# Nanobody mutations against a Meloidogyne ubiquitin-like domain-containing protein

Target, a ubiquitin-like domain-containing protein from Meloidogyne: MPTIELRTITQQSFELEVENSETILQLKQKIAENKGGKDFPVDGQKLIYNGKVLEDNKTIGEVNVAAGKFIVVMVVKKAAPKASVTEATTTSEEKKIYYSRSKKRGDTNK

Starting nanobody, numbered sequentially: QVQLVESGGGSVQAGGSLRLSCAASGKLSSNYLVGWFRQAPGKEREGVAALFIRYGLIYYADSVKGRFTVSLDNAKNTVYLQMNSLKPEDTALYYCAALDLSNQGPGSGPSWSYWGQGTQVTVSA

All structures here, and every gain, loss or tie, were computed rather than measured.

## CDR2 and the CDR3 loop

The first variant, Tyr59Arg with Ser102Tyr, ranked worse than the starting nanobody. Tyr59 in CDR2 had rested on target Ile9, Met74 and Val75, while Ser102 in CDR3 only grazed target Asn50 and Gly51. No reliable pose emerged, perhaps because arginine put a charge on a hydrophobic patch.

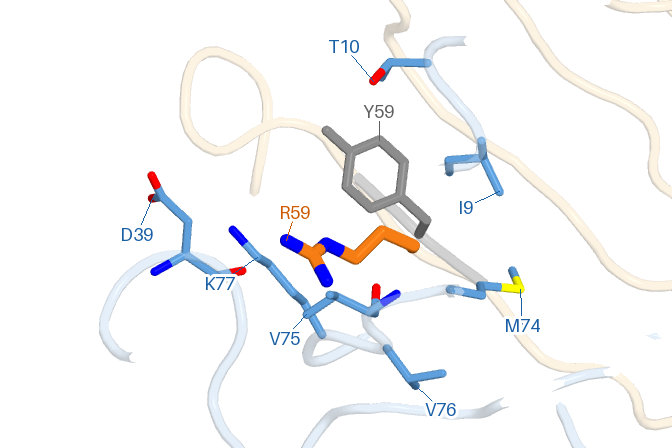
Tyr59Arg overlaid on the earlier pose near target Ile9, Met74 and Val75, with the old side chain gray, the new one orange and target residues blue. In every panel, a dashed line is a polar contact in that particular model; the discussion ignores those that don't recur across predictions.

Gly105Asp with Pro110Ser was predicted to be neutral. Asp105 only brushed target Phe70, as glycine had, and Ser110 made slight contact with target Arg7 and Gln11. The pose shifted, and binder Gln104 lost its backbone-to-backbone hydrogen bond with Phe70.

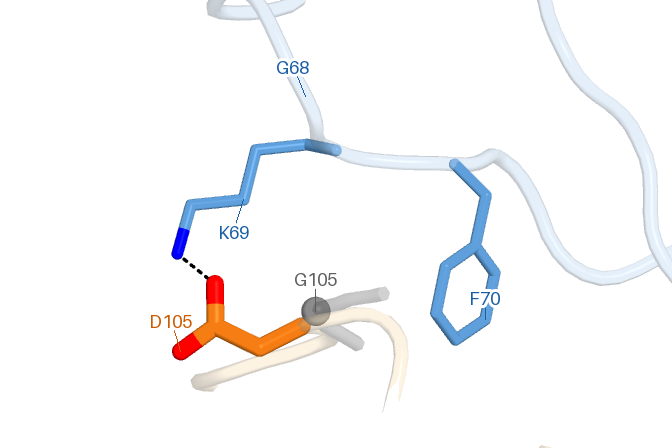
Gly105Asp beside target Gly68, Lys69 and Phe70.

Leu57Asp with Tyr59Phe was expected to give a weaker binder. Leu57 had lain against target Lys46, Met74 and Val76, and the variant could not be placed confidently. Phenylalanine keeps the ring at 59, so the short, charged aspartate seemed the likelier culprit.

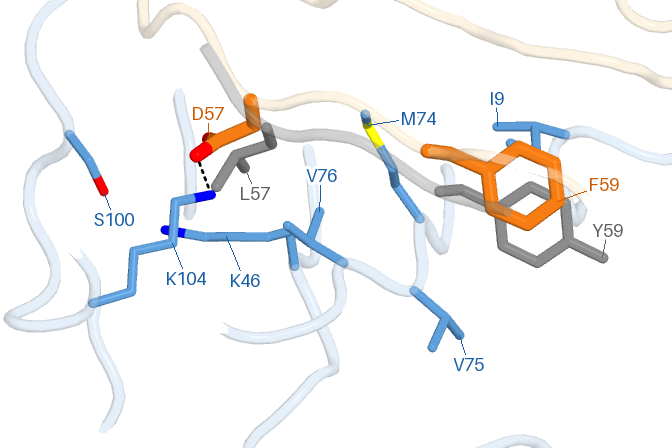
Leu57Asp and Tyr59Phe near target Ile9, Lys46, Met74 and Val76.

Pro106Arg with Ser111Thr ranked better and became the parent sequence. In a shifted pose, Thr111 packed against and hydrogen-bonded to target Arg7, which serine had hardly reached. Arg106 touched target Gly68 less than proline had. The contacts pointed to threonine, although neither mutation was tested alone.

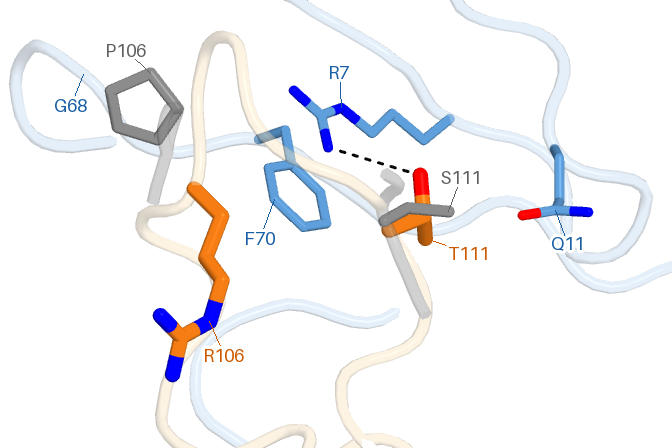
Pro106Arg and Ser111Thr with target Arg7, Gln11, Gly68 and Phe70.

Ala50Arg with Gln104Ser was predicted to be neutral. Arg50 reached target Ile9 and the Val75 backbone. Ser104 kept hydrogen bonds to target Asn50 and Phe70 but lost glutamine's bond to the Ile48 backbone, and traded packing on Phe70 and Val72 for Tyr49 and Lys69. The pose moved, with gains and losses apparently cancelling.

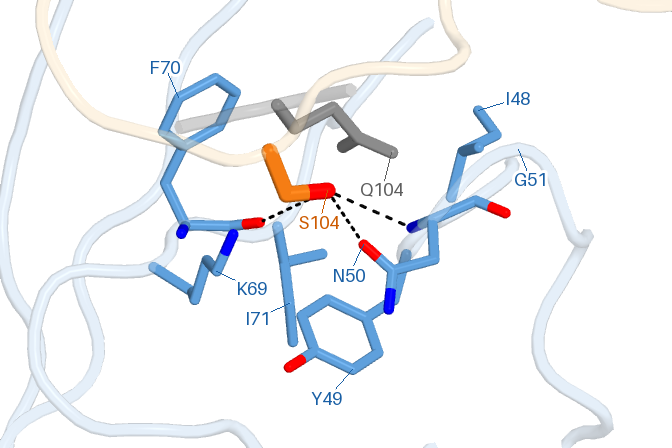
Gln104Ser among target Ile48, Tyr49, Asn50, Lys69 and Phe70.

## Around target Gly51, Val53 and Met74

By the model, Arg54Tyr with Tyr55His was less likely to bind than the parent sequence. Arg54 had hydrogen-bonded to the backbone of target Gly51, whereas Tyr54 found no lasting contact. His55 still touched target Val53 but lost tyrosine's bond to its backbone and the packing on neighboring Lys52.

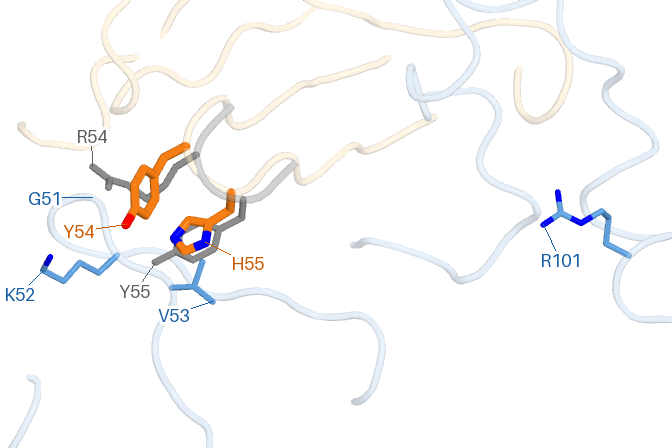
Arg54Tyr and Tyr55His beside target Gly51, Lys52 and Val53.

Leu57Glu with Tyr59Phe was predicted to be strongly deleterious. No dependable pose replaced the one in which both residues covered target Met74 and its neighbors. Target Lys46 might seem to invite an acid at 57, but glutamate, like aspartate, probably suited this mostly nonpolar surface poorly.

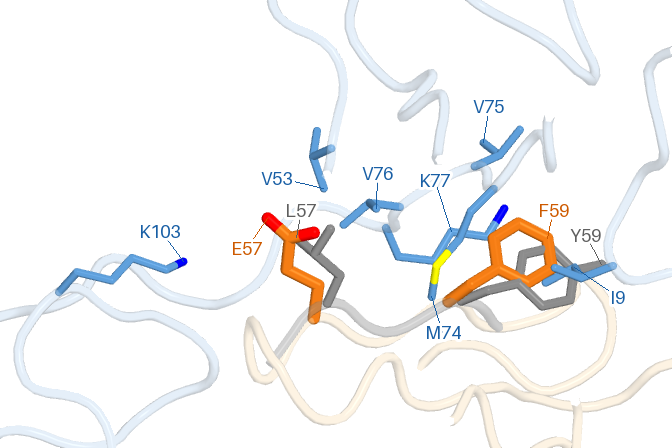
Leu57Glu and Tyr59Phe overlaid on the earlier pose near target Ile9, Met74 and Val76.

Tyr55Leu with Ser108Pro ranked worse. Like histidine, Leu55 kept target Val53 but lost the backbone hydrogen bond and the Lys52 contact, suggesting that tyrosine's reach and hydroxyl mattered. Pro108 gave up a faint contact with target Arg7, and binder Thr111 stopped packing there.

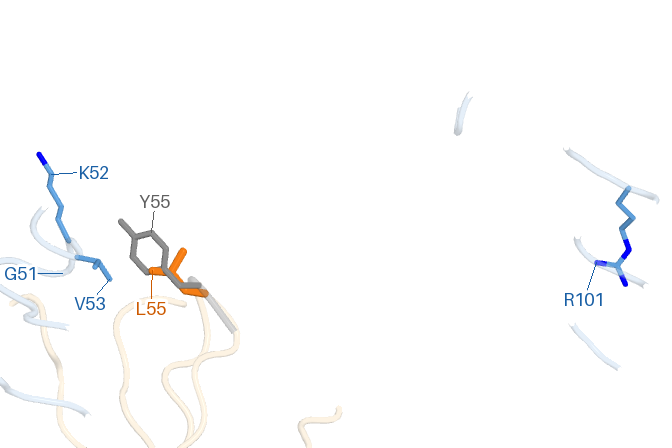
Tyr55Leu next to target Gly51, Lys52 and Val53.

The Ala50Gly, Gly109Phe variant was expected to be a weaker binder. Position 50 stayed at the fringe of target Ile9 and Met74. Gly109 had bonded through its backbone to target Arg7, which Phe109 merely skimmed in a shifted pose. The loop may have needed glycine's flexibility there.

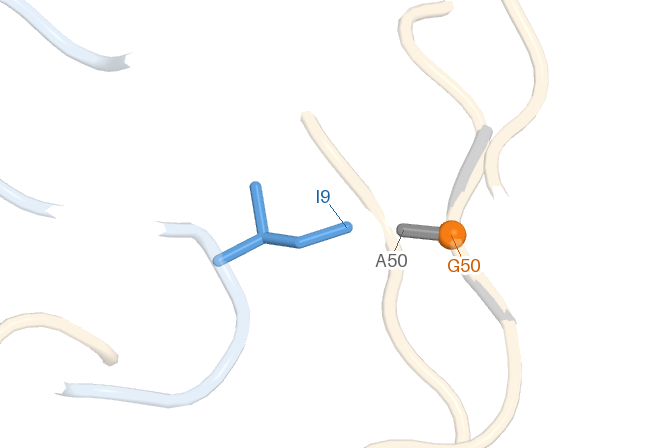
Ala50Gly near target Ile9, with the old binder overlaid on the new pose.

Leu33Arg with Phe52Val ranked far worse. Leu33 in CDR1 had covered target Ile9 and Met74, but arginine kept only Ile9. Phe52 had spanned target Ile48, Val53 and Met74, but valine reached only Met74. The pose moved, and binder Tyr59 and Leu101 also lost packing, consistent with a disrupted hydrophobic core.

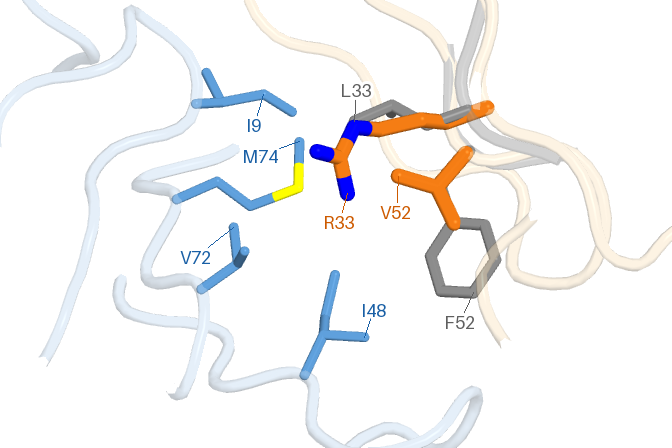
Leu33Arg and Phe52Val near target Ile9, Ile48 and Met74, with the old binder overlaid on the new pose.

Leu57Gly with Asn103Ser was much less likely to bind, by the model, and its placement was uncertain. Asn103 had only grazed target Lys69, so removing the leucine side chain from target Lys46, Met74 and Val76 was the more plausible cause.

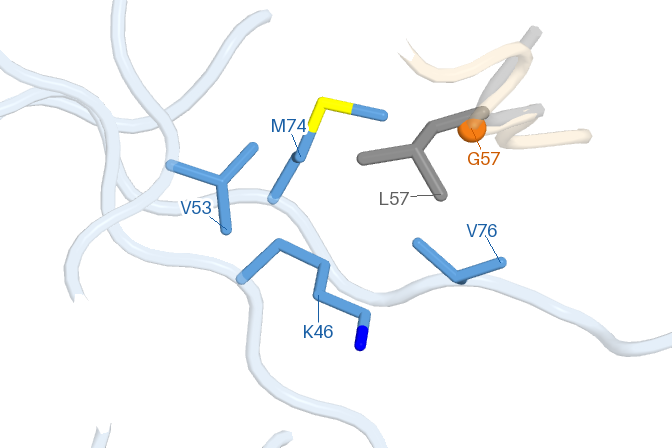
Leu57Gly facing target Lys46, Met74 and Val76.

## CDR3 near target Ile48, Lys69 and Gln11

Leu101Thr with Gly105Asp was predicted to be strongly beneficial and became the new parent sequence. Thr101 lost leucine's contact with target Val72, kept Ile48, and extended its backbone hydrogen bonding from target Gly51 to Asn50 as well. Asp105 formed a salt bridge with target Lys69, where glycine had offered little, and binder Asn103 also bonded to that lysine. Asp105 had made no such bridge in the earlier neutral variant, so its value probably depended on the surrounding loop. Neither mutation could be credited alone.

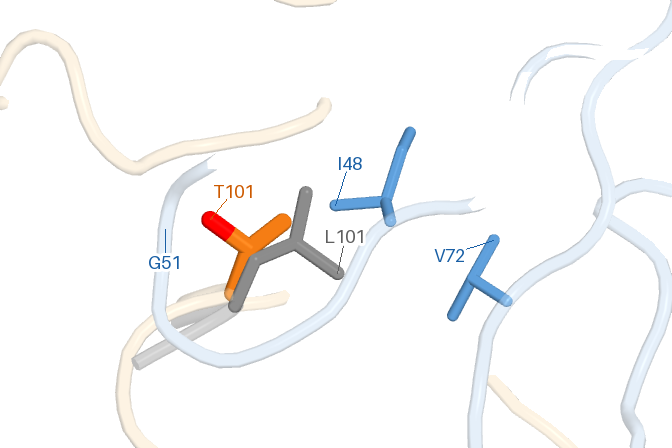
Leu101Thr with target Ile48, Gly51 and Val72.

Ser108Thr with Trp112Phe ranked about level with this parent sequence. Position 108 still only brushed target Phe70. Phe112 kept the packing on target Ile9 but, lacking the indole NH, lost the bond to its backbone. New hydrogen bonds to target Gln11, from the Phe112 backbone and binder Thr111, may have compensated.

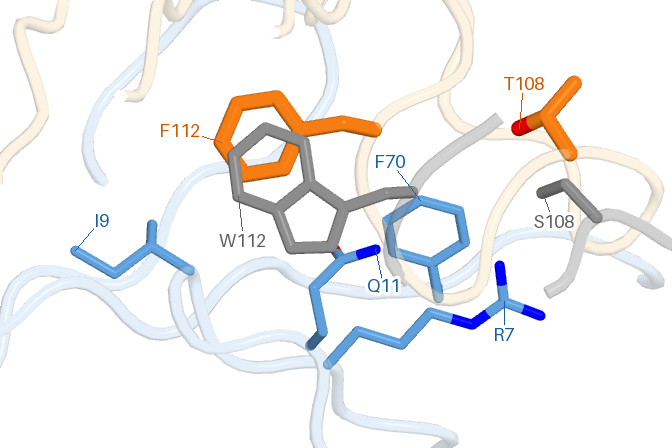
Ser108Thr and Trp112Phe near target Arg7, Ile9, Gln11 and Phe70.

Pro110Ser with Trp112Phe was predicted to be neutral. Ser110 preserved the backbone bond to target Arg7 and replaced proline's packing on target Gln11 with a hydrogen bond. Phe112 retained only its packing on target Ile9, while binder Thr111 again picked up Gln11.

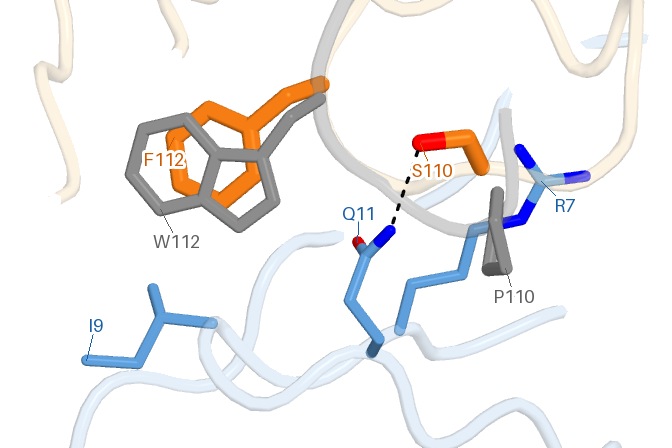
Pro110Ser and Trp112Phe beside target Arg7, Ile9 and Gln11.

## CDR2 near target Lys46 and Val76

Leu57Val with Ile58Trp was expected to be a much weaker binder. The pose shifted, and the shorter Val57 lost target Lys46 and Val76 and scarcely reached Met74. Despite its bulk, Trp58 contacted Met74 and Val76 as marginally as isoleucine had.

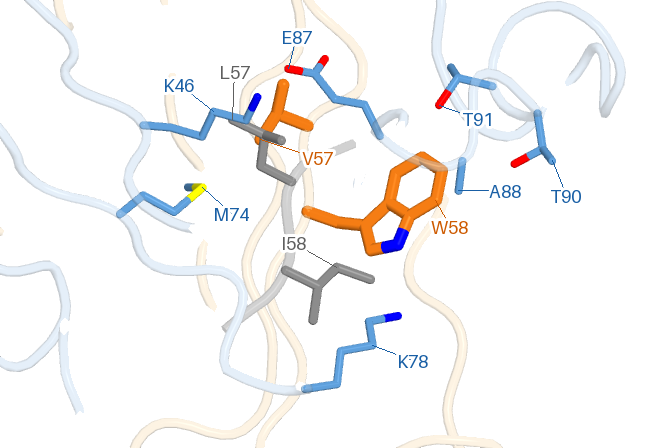
Leu57Val and Ile58Trp near target Lys46, Met74 and Lys78.

Leu57Val with Ser108Arg ranked worse. Val57 packed on target Met74 but again missed Lys46 and Val76, suggesting that hydrophobicity without leucine's length was insufficient. Arg108 found no steady partner, and binder Pro110 and Thr111 lost hydrogen bonds to target Arg7 and Thr8, respectively.

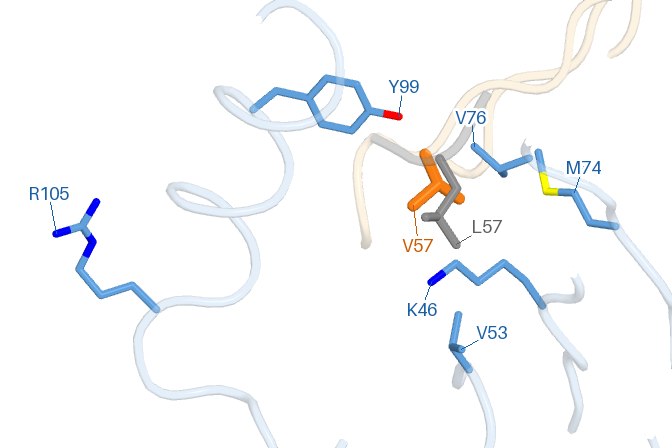
Leu57Val with target Lys46, Met74 and Val76.

## The whole interface

The best design carried Leu101Thr, Gly105Asp, Pro106Arg and Ser111Thr. It ranked far better than the start and had a confidently predicted interface.

Final nanobody: QVQLVESGGGSVQAGGSLRLSCAASGKLSSNYLVGWFRQAPGKEREGVAALFIRYGLIYYADSVKGRFTVSLDNAKNTVYLQMNSLKPEDTALYYCAALDTSNQDRGSGPTWSYWGQGTQVTVSA

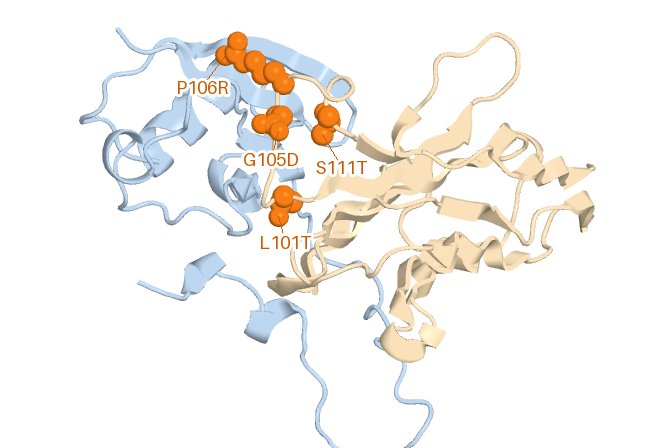
The final complex, with the target pale blue, the binder pale orange and side chains that differ from the start as orange spheres.

The predictions favored hydrophobic cover over target Ile9, Ile48, Met74 and Val76, supplied by binder Leu33, Phe52, Leu57 and Tyr59. Beside it, they favored long side chains able to hydrogen-bond to the target backbone: Arg54 to Gly51 and Tyr55 to Val53.

In CDR3 they favored polar and complementary charged residues. Binder Thr101 and Gln104 bonded to the target backbone around Ile48 to Gly51 and Phe70, and Thr111 to that of Thr8. Binder Asp105 and Arg106 formed salt bridges with target Lys69 and Glu5, respectively. Either tryptophan or phenylalanine at binder position 112 served against target Ile9, and position 110 tolerated serine.

Since mutations came in pairs, the things to avoid were inferences. The predictions argued against charging or shrinking the hydrophobic cover, above all Leu57, as well as replacing Tyr55 with a shorter residue or putting bulk at Gly109.